An arginine on one helix of the target, a tetratricopeptide repeat protein from Streptomyces, lies against two aromatic rings of the starting antibody Fv and hydrogen-bonds to the backbone of its CDR-L3. Every structure and binding outcome described here is computed, not measured.

Target sequence: MLSRHNLASALARQGEHAEAARLLQQALDDHARVLGVTHPHTLASRDSLGLALDAMGEHAEAVRLHRQTLDDRIRVLGSNHPATSTSRHILASALARMGEREEAVRLATTDPR

Starting design: VH: QVQLTESGPGLVAPSQSLSITCTVSGFSLTDFGVHWVRQPPGKGLEWLVVIDQGGKTSYNSALKSRLSISKDNSKSQVFLKMNSLQTDDTAMYYCARKFAMDYWGQGTTLTVSS VL: DIELTQSPATLSVTPGDSVSLSCRASQSVGRFLHWYQQKSHESPRLLIKYASSLESGIPSRFSGSGSGTDFTLSINSVETEDFGMYFCQQNYQKSLTFGGGTKLEIK

Folding the sequences together gives this model.
Amino acid sequence: MLSRHNLASALARQGEHAEAARLLQQALDDHARVLGVTHPHTLASRDSLGLALDAMGEHAEAVRLHRQTLDDRIRVLGSNHPATSTSRHILASALARMGEREEAVRLATTDPR
Amino acid sequence: QVQLTESGPGLVAPSQSLSITCTVSGFSLTDFGVHWVRQPPGKGLEWLVVIDQGGKTSYNSALKSRLSISKDNSKSQVFLKMNSLQTDDTAMYYCARKFAMDYWGQGTTLTVSS
Amino acid sequence: DIELTQSPATLSVTPGDSVSLSCRASQSVGRFLHWYQQKSHESPRLLIKYASSLESGIPSRFSGSGSGTDFTLSINSVETEDFGMYFCQQNYQKSLTFGGGTKLEIK
């Protein structure tokens, strides 16, 4: 049985990024309300929403979402946690597509991995 | 220098079909979707249809039976067809790009009149 | 379809005034609410996307707020080039809709 998040991931793999983003926005809103804004499922939905928006050229909004997720993971899990390192890479990739190369490089070189 | 340019027939008779073309430059149709939006004289904006970067389509539910959209990625062109035109289809027709519509064409006027 | 209701229909102001324009959705659209400006005889221009994100090249006197069903576009110290129509738009559903617009006019 697919959750709304898992359905959105399947749609994204099929190139249906707009529908994936809609489902992920719904999942994000529901998870934040029920589980809290920094719950792992909430953070996962926000990351996936950023990826779907980035695939449609919404790079600035993707960067906003990925910064929020990185900041939350640093606060909850710490700078050296593997999930926090993943957030840095995702944010760096989004910044590079937006043309913010200097910040993207700084994030990539501070990653303990 | 993203640009979208609409071209169409200008004047058509009732019951005919509309065919209009959006020609794009400064980006690839494989990267971003394109919408059609119309505006009757002195009135608001009405969204018609989108074709996404992968060719998937979504239509205004009230107009779906009369609309079709297609594209040719290699020609950088998006095509709108609307059947069974009536005088209340008289409007400015715009194309616009992306999920949040960041660039718009200047529009092309369609007048439906006997 | 999600109906977007904009109020007021017309807002008459003097340059230098600060104003707020309302957009209300018939059901939640999350943050998938965008604002456009349209001056007379021009194409719409994207101002604010995703409720509050200022589009590149748009003056900082424009701002957006809200989520869910209630959204506000604010203009701090209106300038003469700001007069025209303002539309909200949702892309939360596959059938996208625009609000009916608010006309901002000189008093």

Numbering is sequential along each chain. Antibody residues are marked VH or VL, and unmarked residues belong to the target. The arginine is Arg22, and its aromatic neighbours are VH Phe99 and VL Phe32. The site extends to Gln25 and Gln26 on the same helix, the hydrophobic Leu53 and Met56, and the acidic Glu58 and Glu61.

## Variant 1

With VL Arg31→Met + VL Phe32→His, modelled binding falls sharply below that of the starting design. In CDR-L1, VL Phe32 originally rests against Ala21, Arg22, Gln25 and Leu49, while VL Arg31 sits near the like-charged Arg64. The variant cannot be placed reliably, but a smaller, polar ring plausibly covers this patch less well.

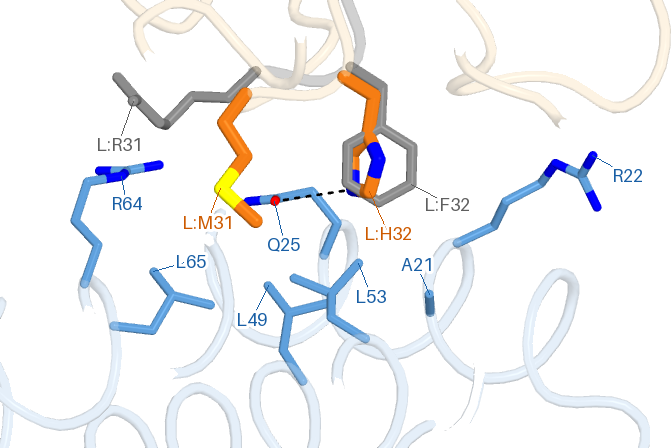
VL Arg31→Met + VL Phe32→His near Arg22, Gln25 and Arg64, with old side chains gray, new ones orange and target residues blue, as in all close-ups. Only one of the repeated predictions is pictured each time, with dashes for its possible hydrogen bonds; the text counts only contacts that most of the models share.

## Variant 2

The VL Arg31→Lys + VL Phe32→Tyr variant is predicted to lose much of its affinity. Both replacements are conservative, preserving the charge and the ring, yet no dependable complex emerges. The Ala21 and Leu49 patch may not accommodate a hydroxyl, although the lysine could also be responsible.

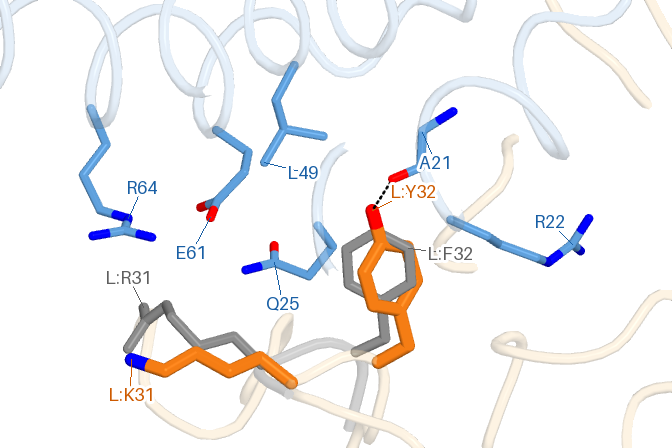
VL Arg31→Lys + VL Phe32→Tyr beside Ala21, Arg22, Leu49 and Arg64.

## Variant 3

The VH Ala100→Asn + VL Gln93→Lys form performs far worse in the model than the starting design. The original residues, in CDR-H3 and CDR-L3, bond through their backbones to Glu58 and Arg22 respectively. The new binding mode is uncertain, so repulsion between the lysine and Arg22 is only a conjecture.

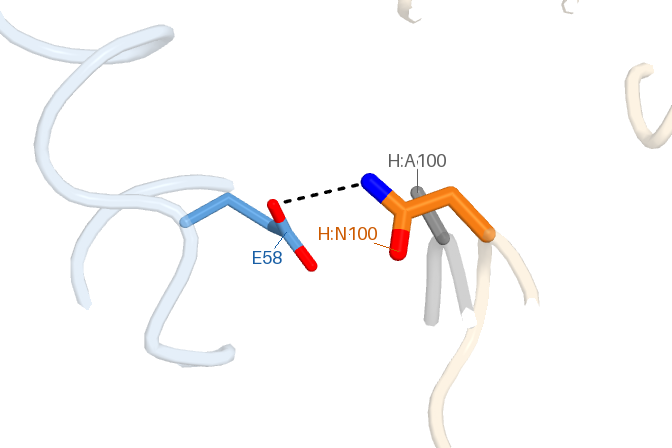
VH Ala100→Asn beside Glu58.

## Variant 4

After VH Ala100→Ser + VL Gly30→Ile, computed binding is essentially unchanged. The serine keeps the backbone bond to Glu58 and adds a side-chain bond, and VL Tyr50 also bonds to that glutamate. The isoleucine lies against Gln25 and Gln26, where glycine only grazes Gln25 and Asp29. These extra contacts bring no evident benefit, and the starting design is retained.

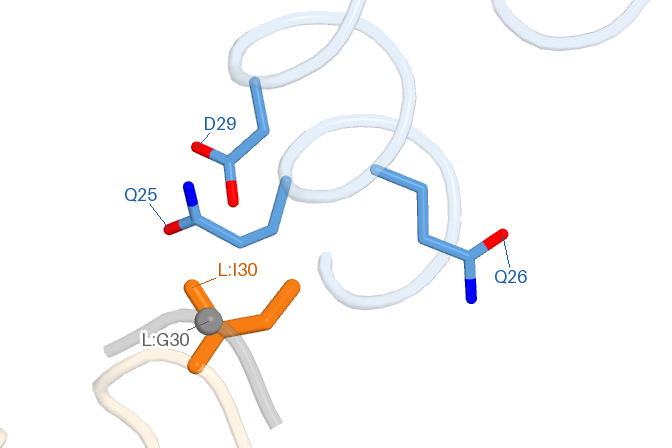
VL Gly30→Ile beside Gln25, Gln26 and Asp29.

## Variant 5

The VL Arg31→Pro + VL Phe32→Glu variant suffers a large predicted loss of affinity. Its position on the target is unresolved. Proline restricts the loop backbone, and glutamate offers a charge where a ring covered Ala21 and Leu49, so either could be disruptive.

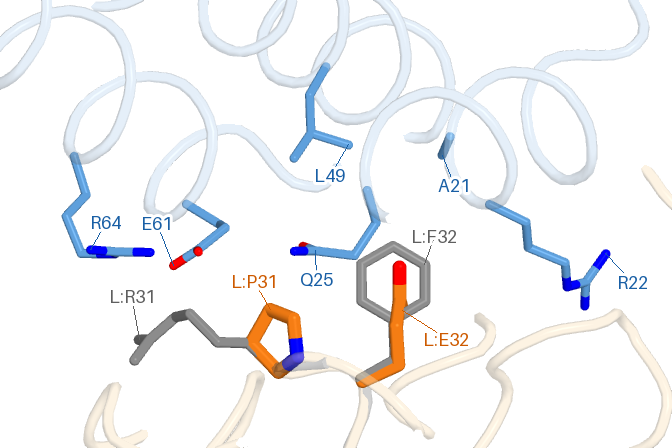
VL Arg31→Pro + VL Phe32→Glu, overlaid on the earlier design's pose, near Ala21, Arg22, Leu49 and Arg64.

## Variant 6

The VL Tyr92→His + VL Leu96→Trp form is expected to bind less well than the starting design. Histidine keeps the backbone bond to Arg22 and gains a hydrogen bond to Gln26, but gives up the tyrosine's packing against Gln25. Tryptophan finds no lasting partner, whereas leucine brushes Arg22. VH Phe99 also leaves Arg22, and the lost packing may outweigh the new polar contacts, which include a bond from VL Tyr50 to Glu58.

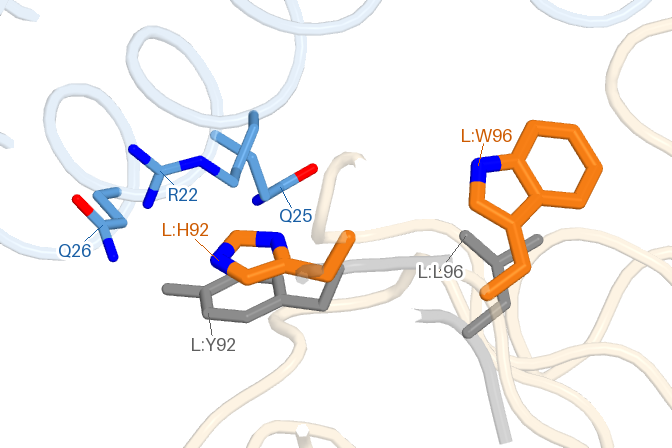
VL Tyr92→His + VL Leu96→Trp near Arg22, Gln25 and Gln26.

## Variant 7

With VL Gln93→Tyr + VL Lys94→Asp, predicted binding drops steeply. Tyrosine preserves the backbone bond to Arg22. Aspartate forms a salt bridge with that arginine in place of the lysine's contact with Glu19, and VH Phe99 no longer touches Arg22. Removing a positive charge beside Glu19 may be costly, but the contacts do not fully explain so large a decline.

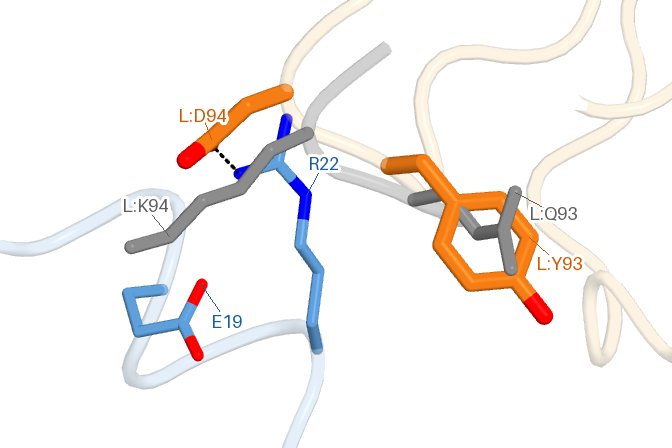
VL Gln93→Tyr + VL Lys94→Asp near Glu19 and Arg22.

## Variant 8

The VH Ala100→Lys + VL Arg31→Asp variant loses heavily in computed affinity. The new charges look complementary to Glu58 and Arg64, but the model finds no convincing arrangement. Lysine may be too long for the alanine's place against Glu58, and aspartate may be repelled by nearby Glu61.

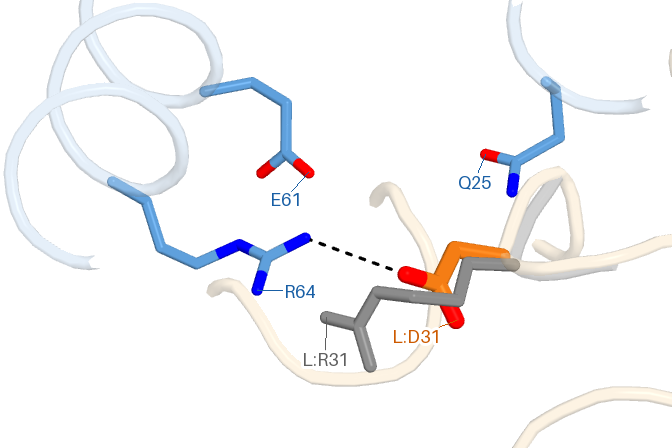
VL Arg31→Asp near Gln25, Glu61 and Arg64.

## Variant 9

The VL Phe32→Val + VL Ser53→Thr form is predicted to perform far below the starting design. VL Ser53, in CDR-L2, hydrogen-bonds to Glu61, which threonine could in principle also do. Valine is hydrophobic but lacks the ring's reach, making it the likelier cause, though no trustworthy structure is available to confirm this.

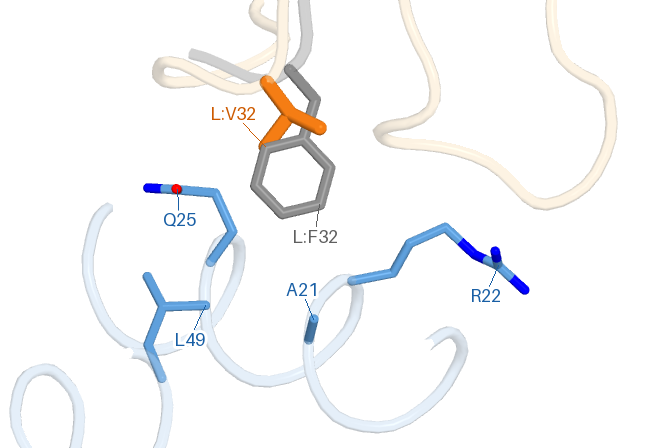
VL Phe32→Val beside Ala21, Arg22, Gln25 and Leu49.

## Variant 10

Modelled binding after VL Phe32→His + VL Lys94→Asp moves strongly downward. The ring against Arg22 and the lysine against Glu19 are both replaced, and the complex is poorly defined. Each replacement has already appeared in a much weaker predicted binder, so neither can be singled out.

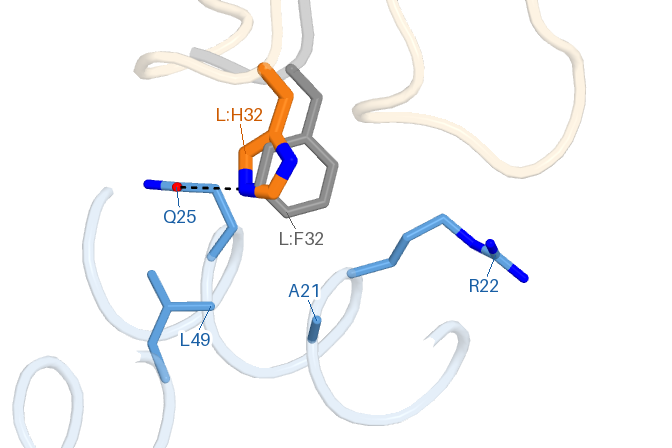
VL Phe32→His beside Ala21, Arg22, Gln25 and Leu49.

## Variant 11

The VH Phe32→Tyr variant gains predicted affinity and becomes the best design so far. This CDR-H1 ring lies against Met56 and Gly57 both before and after. The gain belongs to the single replacement, although the contacts do not explain it; a hydroxyl may simply suit the surroundings of this loop.

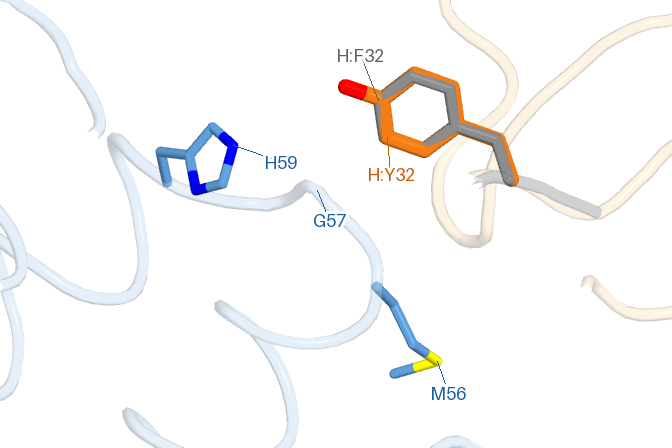
VH Phe32→Tyr beside Met56, Gly57 and His59.

## Variant 12

The VL Gly30→Ala + VL Tyr92→Phe form outperforms variant 11 in the model, and both replacements are carried forward. Alanine makes firmer contact with Gln25 than glycine does. Phenylalanine keeps the packing on Gln25 and Gln26, extends it to Arg22, and restores a backbone bond to Arg22 that is absent in variant 11. VL Phe32 loses Leu49, but a closer fit along the helix apparently compensates.

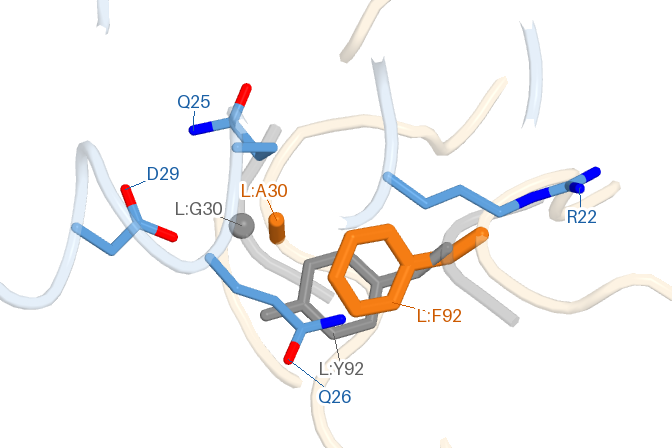
VL Gly30→Ala + VL Tyr92→Phe along Arg22, Gln25, Gln26 and Asp29.

## Variant 13

With VL Ala30→Leu, computed binding falls far below the best design so far. Leucine reaches Gln26 as well as Gln25, but VL Phe92 loses Gln25, VH Phe99 loses Leu53, and VL Tyr50 loses its bond to Glu58. It probably crowds VL Phe92 and shifts the interface. Isoleucine is tolerated here in variant 4, so shape or the neighbouring residues seem to matter as well as size.

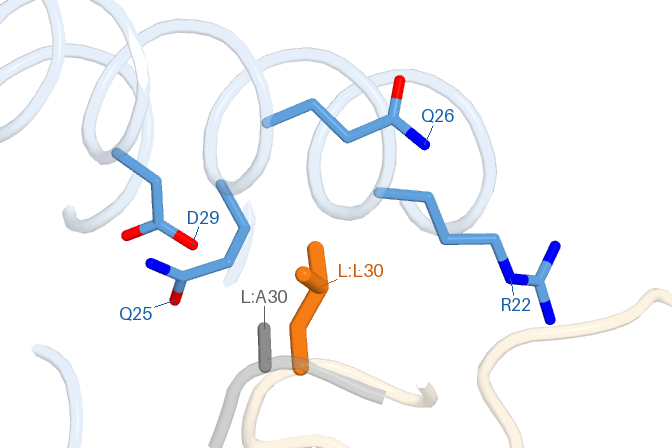
VL Ala30→Leu near Arg22, Gln25, Gln26 and Asp29.

## Variant 14

The VH Lys98→Gly + VL Phe32→Leu variant loses predicted affinity relative to variant 12. Glycine gives up the lysine's packing and hydrogen bond at the Gly57 backbone. In the same loop, VH Phe99 leaves Arg22, both it and VH Ala100 lose backbone bonds to Glu58, and VH Asp102 comes unfavourably near that glutamate. Leucine holds Arg22 and Gln25 but misses Ala21, and a new contact between VL Arg31 and Gln25 does not appear to offset these losses.

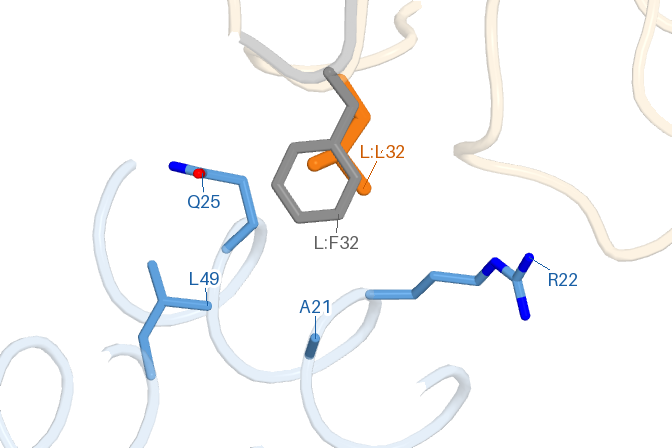
VL Phe32→Leu beside Ala21, Arg22, Gln25 and Leu49.

## Variant 15

The VH Lys98→Gly + VL Ala30→Ser form is expected to bind better than variant 12, and both replacements are kept. Serine stays against Gln25 and adds a hydrogen bond to Asp29, while VL Arg31 gains a salt bridge with Glu61. CDR-H3 sheds the same contacts with Gly57, Arg22 and Glu58 as in variant 14. Those losses are therefore affordable here, which points towards VL Phe32→Leu as the earlier liability. Whether the glycine itself helps is unresolved.

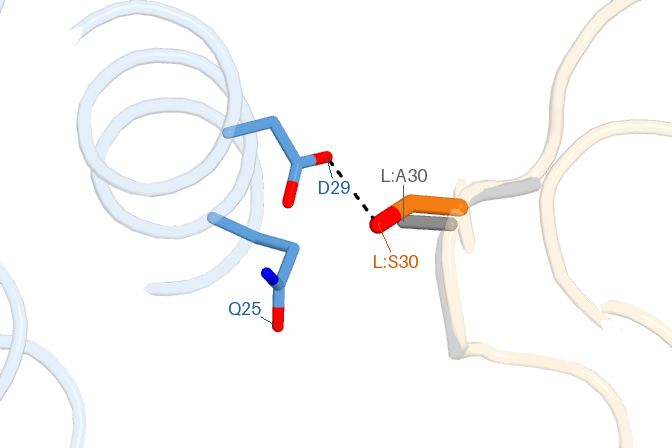
VL Ala30→Ser beside Gln25 and Asp29.

## What the target asks of a binder

Variant 15 is the best design overall, with a confidently modelled interface and far better predicted binding than the start. It carries VH Phe32→Tyr + VH Lys98→Gly + VL Gly30→Ser + VL Tyr92→Phe.

Final design: VH: QVQLTESGPGLVAPSQSLSITCTVSGFSLTDYGVHWVRQPPGKGLEWLVVIDQGGKTSYNSALKSRLSISKDNSKSQVFLKMNSLQTDDTAMYYCARGFAMDYWGQGTTLTVSS VL: DIELTQSPATLSVTPGDSVSLSCRASQSVSRFLHWYQQKSHESPRLLIKYASSLESGIPSRFSGSGSGTDFTLSINSVETEDFGMYFCQQNFQKSLTFGGGTKLEIK

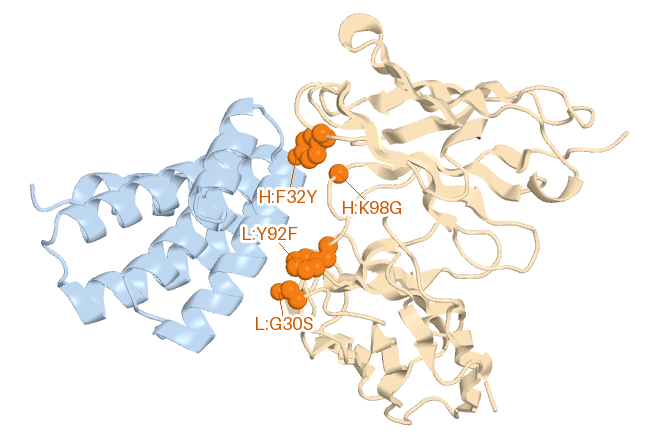
The final complex, with the target pale blue, the binder pale orange and side chains that differ from the start as orange spheres.

The predictions favour an aromatic core. VL Phe32 covers Ala21, Arg22 and Gln25, and every variant replacing it fares worse, though always alongside a second replacement. VL Phe92 lies on Gln25 and Gln26, and tyrosine is preferred to phenylalanine at VH 32, beside Gly57. VH Phe99 and VL Tyr50, neither of them varied, cover Leu53 and its neighbours.

Around this core, the favoured design holds Arg22 through the backbone of VL 91 to 93 and places a small serine at VL 30, within reach of Asp29. Basic and hydroxyl side chains meet the glutamates: VH Lys56 at Glu16, VL Lys49 and VL Tyr50 at Glu58, and VL Arg31 and VL Ser53 at Glu61.

The models argue against leucine at VL 30 and, less directly, against aspartate at VL 94, asparagine or lysine at VH 100, and replacing VL Arg31. An added salt bridge or hydrogen bond does not by itself secure a predicted gain, and the designs that advance all keep their aromatic rings against the target.